Mutating a nanobody against an ABM domain-containing protein

The target was an ABM domain-containing protein from Roseobacteraceae: MKDIVAKTEPITIVVQFQTKPGQQDHAKEVVNRILRDVLAEEGNVNVQMFQDPDDPTKFLFIETFVSKAAETAHTQTPHMQRFYQEIAEPLDGESTLAYWRPYGLFEGAGARTVDFDLPN

The starting nanobody, numbered sequentially along its chain, was: EVQLVESGGGLVQAGGSLRLSCAASGFTVGFSEVTWYRQAPGKEREWVAAIGYIRILNYADSVKGRFTISRDNSKNTVYLQMNSLKPEDTAVYYCNVELVDAGGELVDYWGQGTQVTVSS

Backbone model:
């Protein structure tokens, strides 16, 4: 990672990966097993998860942490290390990660009709 | 204890190839982002390439298409295959990992570096 990232400021990672054909539900299960633990991490601000509407094997995750140290600690947790081992099977090809500086995060004032339940 | 040891540098003619190794101990390369940097005399350290968990790969524009980063998890080692070398690639090459230590502090770990010299 480049030395120009401020280590105490909030940071957002944008991660894209792709699964083997037919393995997208397997990958979702692997993610579901760790999502509650990720959200419970002291330094986690939020997690947004996306699937390409035209190619169900393509995924985009946007995750914000209170600091680079929090993001790095996240990668060192037992639940993330378990995730790295389990995701290896459904994962296909290369993934990307980019670092962004969050400059705003806001909720709309309108009625919200889209809800997602945390997995069991 | 976290350690990184680079090897594989040397003197090579322009257009030639070298393969650098970064042998790691005290952490698992497959669960981390390991980065190659380089520094030419009188210049600032320059980011070159990184390999992260879930096969995240990133390259500096100046080396894309010529350098390939990879890893062998069984040997806990990261490689940098450098092809079509140019005199501008002459530098000391370092590998780096950034981890949170036992005290919760974000720490960069560096190897000693390996010299690459490309003659015209």
């Amino acid at each position: 990672m480049k030395d120009i990232v401020a280590k105490t400021e909030p940071i957002t990672i944008v991660v894209q990966f792709q699964t083997k054909p037919g393995q997208q539900d397997h990958a979702k299960e692997v993610v579901n097993r760790i999502l509650r633990d990720v959200l419970a991490e002291e330094g986690n601000v939020n997690v947004q998860m996306f699937q390409d509407p035209d190619d169900p094997t393509k995924f985009l995750f946007i995750e914000t942490f209170v600091s680079k140290a929090a993001e790095t600690a996240h990668t060192q947790t037992p639940h993330m290390q378990r995730f790295y081992q389990e995701i290896a099977e459904p994962l296909d090809g290369e993934s990307t990660l980019a670092y962004w500086r969050p400059y705003g995060l806001f909720e709309g004032a309108g009625a919200r009709t889209v809800d997602f339940d945390l997995p069991n | 204890e976290v350690q990184l040891v680079e090897s594989g540098g040397g003197l090579v003619q322009a257009g030639g190839s070298l393969r650098l190794s970064c042998a790691a101990s005290g952490f698992t390369v497959g669960f981390s982002e390991v980065t190659w940097y380089r520094q030419a005399p009188g210049k600032e350290r320059e980011w070159v390439a990184a390999i992260g968990y879930i096969r995240i790969l990133n390259y500096a524009d100046s080396v894309k298409g010529r350098f390939t980063i990879s890893r062998d998890n069984s040997k806990n080692t990261v490689y940098l295959q450098m092809n079509s070398l140019k005199p501008e690639d002459t530098a000391v090459y370092y590998c780096n990992v950034e981890l949170v230590d036992a005290g919760g502090e974000l720490v960069d770990y560096w190897g000693q570096g390996t010299q690459v010299t490309v003659s015209s």

Every structure here was predicted, and every binding outcome was computed from those structures rather than measured.

1. The first variant changed leucine 99 to asparagine in the binder's CDR3 loop, with the starting nanobody as the template. Leu99 had rested against Gln76 on a target helix. The prediction for binding was unfavorable. Asn99 made a hydrogen bond to Gln76, and the binder's Ile54 picked up the target's Tyr84, but the backbone of the binder's Val100 lost its own bond to Gln76. The new polar contact probably did not repay the lost packing and backbone bond.

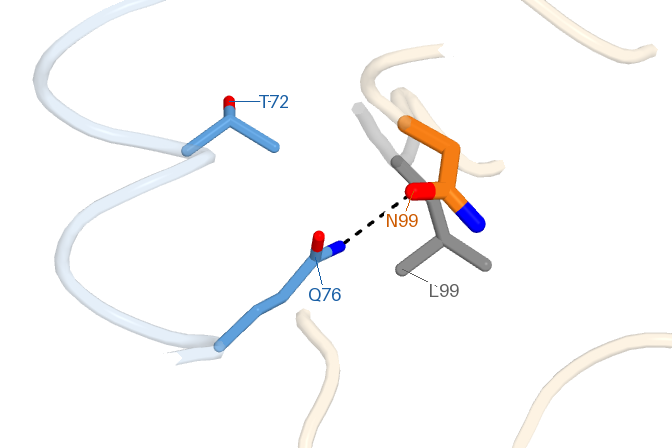
Leucine 99 to asparagine, with the old side chain in gray, the new one in orange and the target's Thr72 and Gln76 in blue. Only one of the repeated predictions is pictured each time, with dashes for its possible hydrogen bonds; the discussion ignores those that don't recur across predictions.

2. Further along CDR3 came leucine 106 to alanine. Leu106 had lain across the target's loop residue Lys7 and helix residues Lys68, Ala69 and Thr72. The mutation was predicted to render the binder far less potent, and the variant could not be placed reliably on the target. A lone methyl group was probably too small to cover the surface that leucine had spanned.

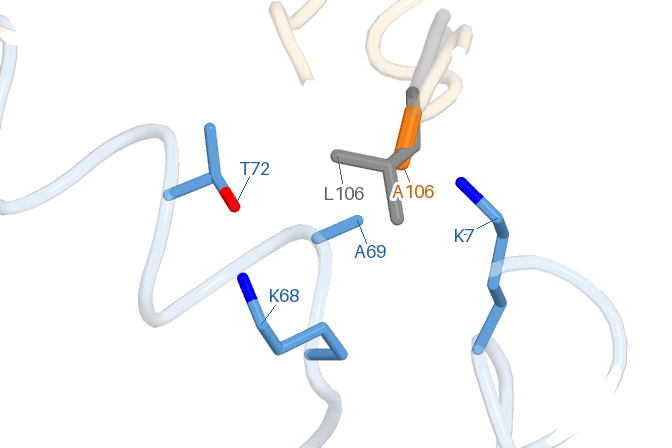
Leucine 106 to alanine, beside the target's Lys7, Lys68, Ala69 and Thr72.

3. This variant changed valine 100 to histidine, also in CDR3. Val100 had nestled against the target's Ala69, Thr72 and Ala73, with its backbone hydrogen-bonded to Gln76. The mutation was expected to weaken the complex greatly. No dependable arrangement of the two proteins emerged, but a plausible reading is that a polar ring fitted poorly where a compact, nonpolar side chain had sat close to the helix.

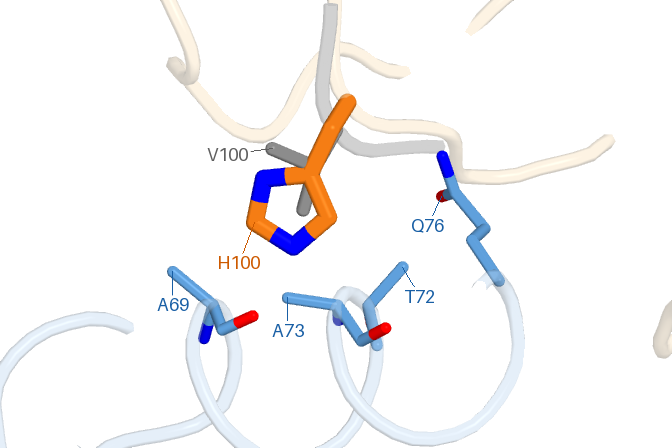
Valine 100 to histidine, with the variant laid onto the template's pose near the target's Ala69, Thr72, Ala73 and Gln76.

4. In CDR2, isoleucine 54 to tyrosine came together with arginine 55 to threonine. Ile54 had touched the target's Ser95 and bonded to it through the backbone. Arg55 had lain along the target's Leu91 and Gly93, hydrogen-bonding to their backbones, while its own backbone paired with that of Ser95. The combination was computed to be unfavorable. Tyr54 reached the target's Val15, Phe83 and Tyr84 and took over the pairing with Ser95, whereas Thr55 touched only Glu94. The binder's Glu98 also lost its salt bridge to the target's Lys68. These losses may have outweighed the new aromatic packing, although neither mutation was tested alone.

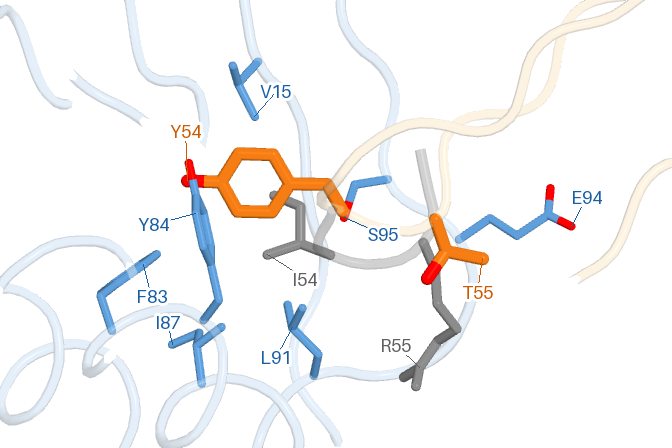
Isoleucine 54 to tyrosine and arginine 55 to threonine, among target residues including Val15, Phe83, Tyr84, Glu94 and Ser95.

5. Next was arginine 55 to lysine, replacing the side chain that had bonded to the target's loop at Leu91 and Gly93. In the prediction, this rendered the binder neither more nor less potent. Lys55 gave up those hydrogen bonds but still leaned on Leu91 and kept the backbone pairing with the target's Ser95. A long side chain and that pairing therefore seemed to matter more than arginine's particular bonds. The template kept arginine.

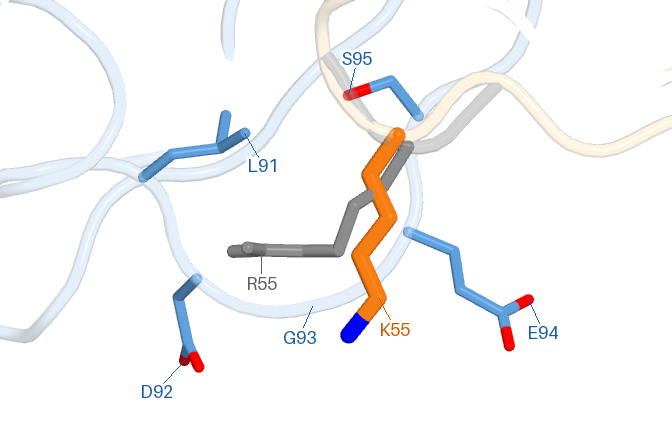
Arginine 55 to lysine, along the target's stretch from Leu91 to Ser95.

6. Back in CDR3, leucine 99 to glycine removed the side chain that had met the target's Gln76. The complex was expected to be much weaker, and the modelling gave no trustworthy binding position. Glycine both removes packing and frees the backbone, so, taken with the asparagine variant, this suggested that leucine helped hold the loop in its binding shape.

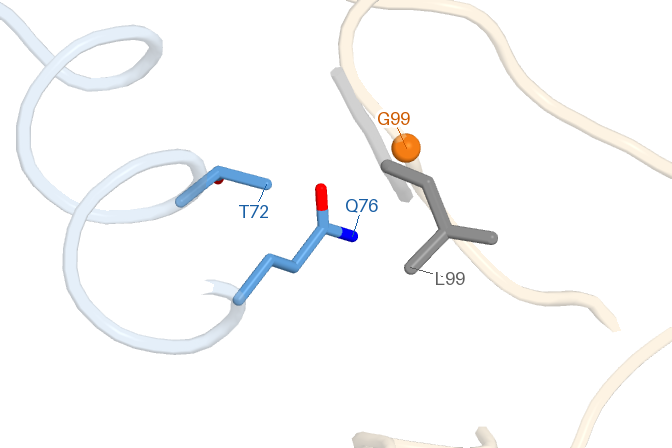
Leucine 99 to glycine, near the target's Thr72 and Gln76.

7. This variant changed isoleucine 56 to arginine in CDR2. Ile56 had lain along a target strand at Ser95, Thr96 and Leu97. The predicted effect was unfavorable. Arg56 touched the same residues, while the binder's Ile54 gained the target's Tyr84 and the binder's Arg55 bonded to the target's backbone at Ala88. The contacts alone did not explain the decline, though confining a charge beside nonpolar Leu97 may have been costly.

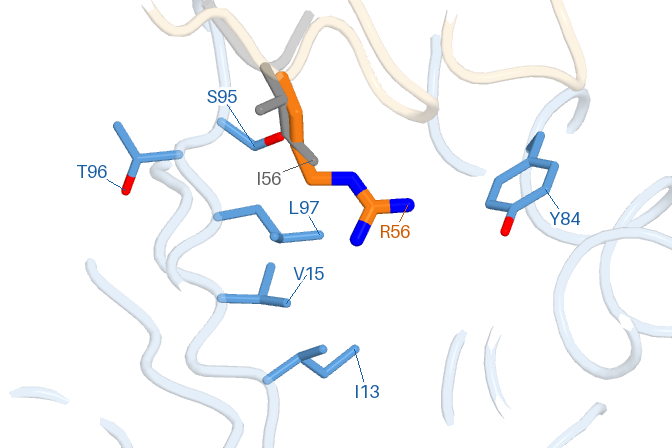
Isoleucine 56 to arginine, with target residues including Ser95, Thr96 and Leu97.

8. In CDR1, the mutation was phenylalanine 31 to valine. The ring had covered Gln81, Tyr84 and Gln85 on a target helix. Valine left the binder's predicted potency about the same. It held on to Gln81 and Tyr84 but lost Gln85, and the binder's Ile54 also met Tyr84. The ring's extra reach apparently added little, and the template stayed as it was.

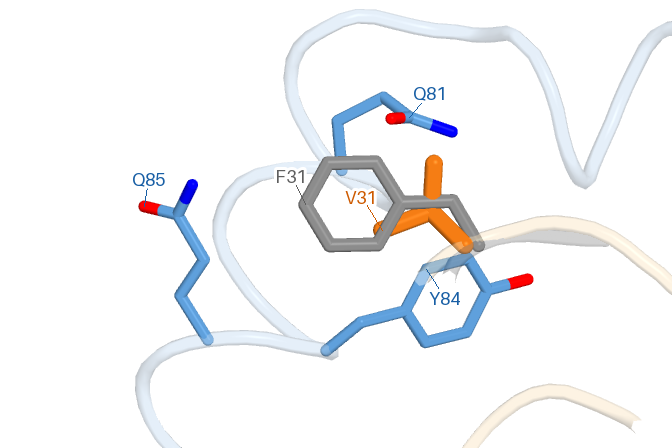
Phenylalanine 31 to valine, facing the target's Gln81, Tyr84 and Gln85.

9. Phenylalanine 31 to histidine replaced the same ring over the target's Gln81, Tyr84 and Gln85. This was expected to leave the complex essentially unchanged. Like valine, histidine kept only Gln81 and Tyr84, suggesting that this position accepted quite different sizes and polarities. Phe31 remained in the template.

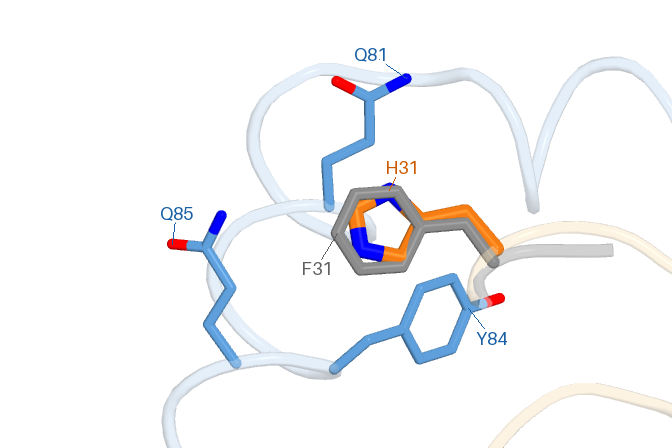
Phenylalanine 31 to histidine, facing the target's Gln81, Tyr84 and Gln85.

10. Then came valine 100 to proline, where the binder had fitted against the target's Ala69, Thr72 and Ala73 and made a backbone bond to Gln76. The prediction was strongly unfavorable, with no convincing placement on the target. Proline has no backbone amide hydrogen and restricts the chain's angles, so it may have broken that bond or bent CDR3 out of shape.

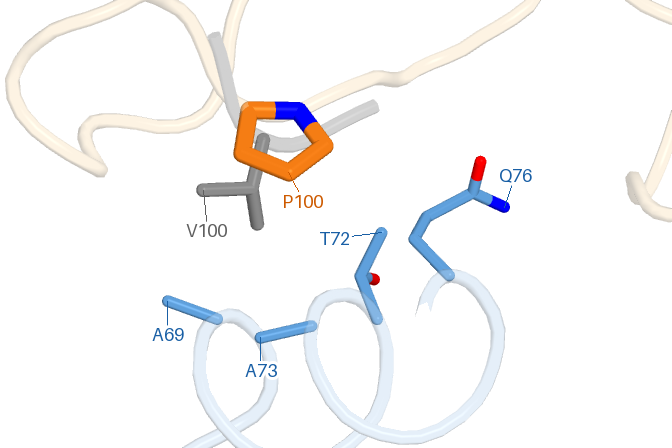
Valine 100 to proline, beside the target's Ala69, Thr72, Ala73 and Gln76.

11. This variant changed isoleucine 54 to methionine. In the template, Ile54 had engaged only the target's Ser95, by packing and a backbone hydrogen bond. The mutation was predicted to render the binder more potent. Met54 kept the hydrogen bond and reached a hydrophobic cluster formed by the target's Phe17, Phe83, Ile87 and Leu91. Its flexible, unbranched chain probably buried surface that isoleucine had missed, and, unlike in the earlier tyrosine and threonine variant, the binder's contacts at position 55 survived. This variant became the template.

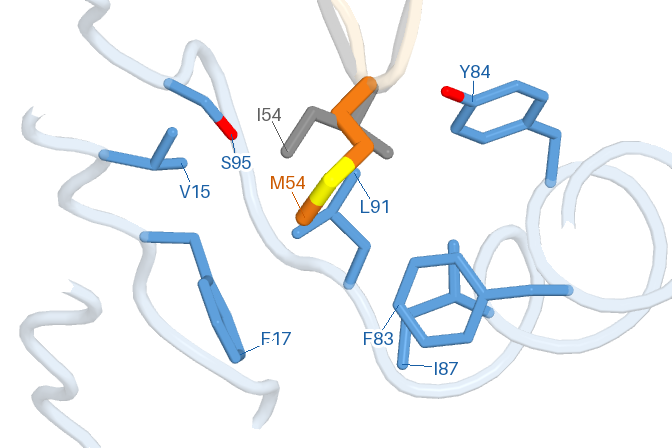
Isoleucine 54 to methionine, among target residues including Phe17, Phe83, Ile87, Leu91 and Ser95.

12. Further along CDR2 came asparagine 58 to glutamine. Asn58 had only grazed the target's Leu97. The mutation was expected to strengthen the complex. Gln58 hydrogen-bonded to the target's Lys2 and to the backbone of Leu97, and the binder's framework residue Trp47 settled against Lys2. One extra methylene group seemed to bring the amide within bonding distance. Gln58 joined Met54 in the template.

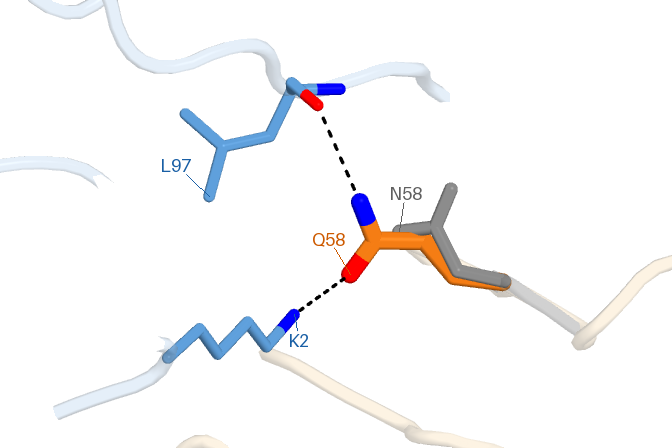
Asparagine 58 to glutamine, near the target's Lys2 and Leu97.

13. Next was tyrosine 53 to proline, also in CDR2. Tyr53 had leaned on the target's Thr75 and Tyr84. The computed effect on binding was favorable. Pro53 kept only Tyr84, and the binder's Ile56 lost touch with the target's Thr96, so the contacts did not account for the gain. Proline may have stiffened this loop in a shape suited to binding. It was carried into the template.

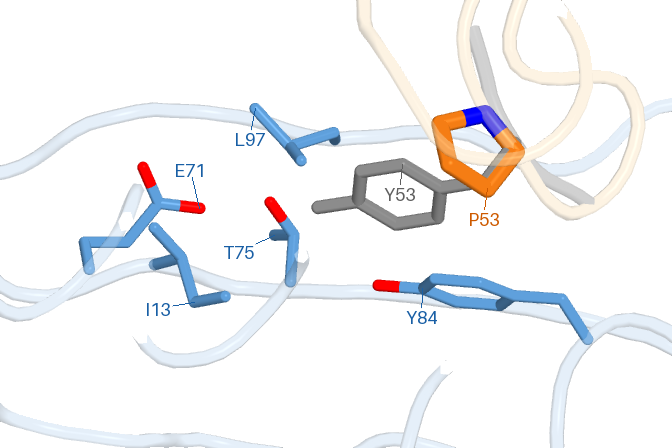
Tyrosine 53 to proline, with target residues including Thr75 and Tyr84.

14. This variant changed leucine 57 to isoleucine, where CDR2 had rested on the target's loop residue Glu94. As modelled, the binder became neither more nor less potent. Ile57 met the same residue, suggesting that the branching of the side chain mattered little here. The template retained leucine.

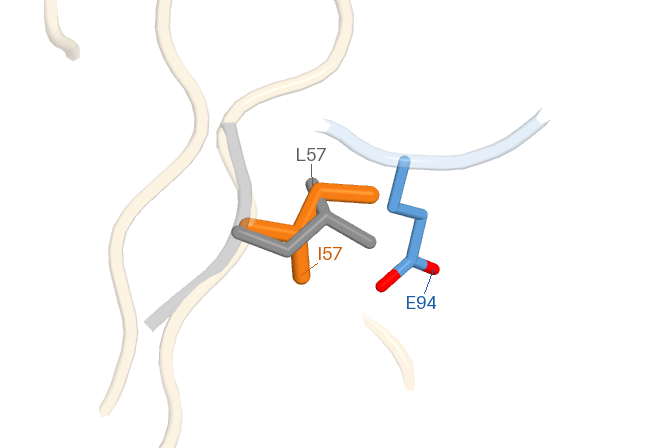
Leucine 57 to isoleucine, beside the target's Glu94.

15. In CDR3, leucine 106 to serine replaced the side chain spanning the target's Lys7, Lys68, Ala69 and Thr72. This was expected to weaken the complex, and it was not kept. Ser106 touched only Lys7. As with alanine, a short side chain apparently could not cover the helix, although the different templates prevented a direct comparison of the two mutations.

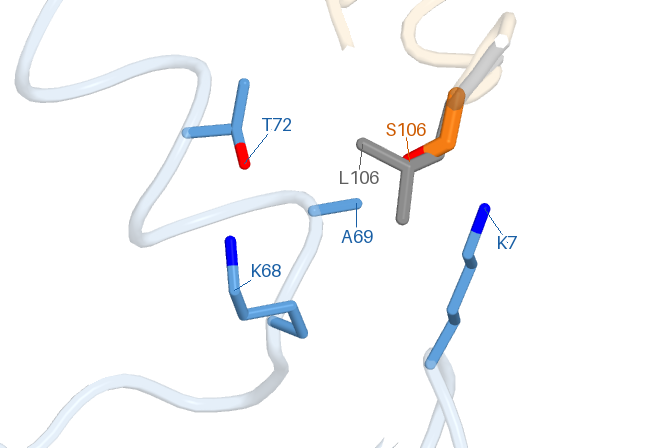
Leucine 106 to serine, beside the target's Lys7, Lys68, Ala69 and Thr72.

16. Glycine 52 to leucine in CDR2 came together with glycine 103 to glutamate in CDR3. Neither glycine had been in consistent contact with the target. The prediction for the pair was favorable. Leu52 just brushed the target's Leu97, and Glu103 found no lasting partner. However, two contacts of the starting design returned: the binder's Glu33 hydrogen-bonded to the target's Tyr99, and the binder's Ile56 met the target's Thr96. Replacing glycines may have steadied the loops, but neither mutation could be credited alone. Both entered the template.

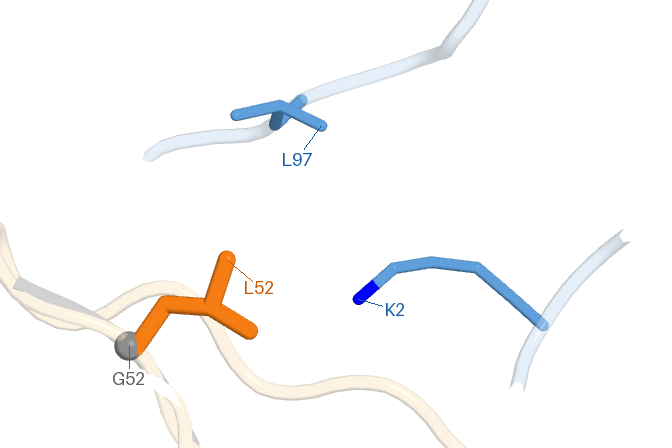
Glycine 52 to leucine, near the target's Lys2 and Leu97.

17. This variant changed arginine 55 to glycine. Arg55 had lain against the target's Leu91, bonded to the backbones of Leu91 and Gly93, and paired backbone to backbone with Ser95. The mutation was predicted to render the binder less potent, so arginine stayed. Gly55 merely skimmed the target's Glu94 and Ser95. The binder's Leu52 closed onto the target's Leu97, while the binder's Met54 traded the target's Ile87 for Tyr84. Since lysine had kept the backbone pairing and glycine lost it, a long side chain probably helped align CDR2 with the target's strand.

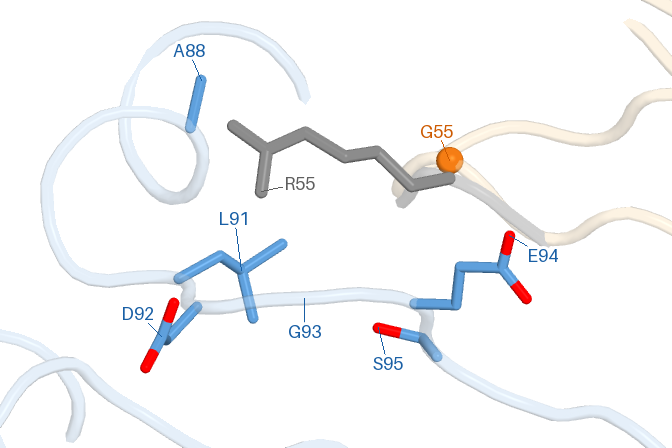
Arginine 55 to glycine, with the target's Ala88 and its stretch from Leu91 to Ser95.

The best design overall was variant 16, which carried Leu52, Pro53, Met54, Gln58 and Glu103. It had a confidently modelled interface and was predicted to bind far better than the starting nanobody.

Its sequence was: EVQLVESGGGLVQAGGSLRLSCAASGFTVGFSEVTWYRQAPGKEREWVAAILPMRILQYADSVKGRFTISRDNSKNTVYLQMNSLKPEDTAVYYCNVELVDAEGELVDYWGQGTQVTVSS

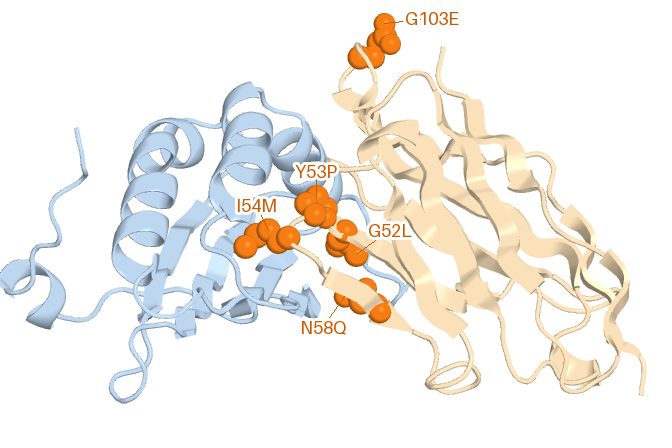
The whole final complex, with the target in pale blue, the binder in pale orange and the side chains that differ from the start as orange spheres.

So what did this target want from a binder? The predictions favored a CDR2 lying along the target's strand from Ser95 to Leu97. On the binder, that meant a flexible hydrophobic methionine at 54 to reach the target's cluster around Phe17 and Phe83, a long arginine or lysine at 55, a nonpolar isoleucine at 56, and glutamine at 58 to bond with the target's Lys2 and Leu97. They also favored the binder's Pro53 and, as a pair, Leu52 and Glu103, possibly for loop shape. Binder positions 31 and 57 tolerated the replacements tried.

In CDR3, the predictions favored keeping the aliphatic Leu99, Val100 and Leu106 against the target's helical surface from Lys68 to Gln76. They argued against small or polar residues at binder positions 99 and 106, histidine or proline at 100, arginine at 56, and glycine at 55.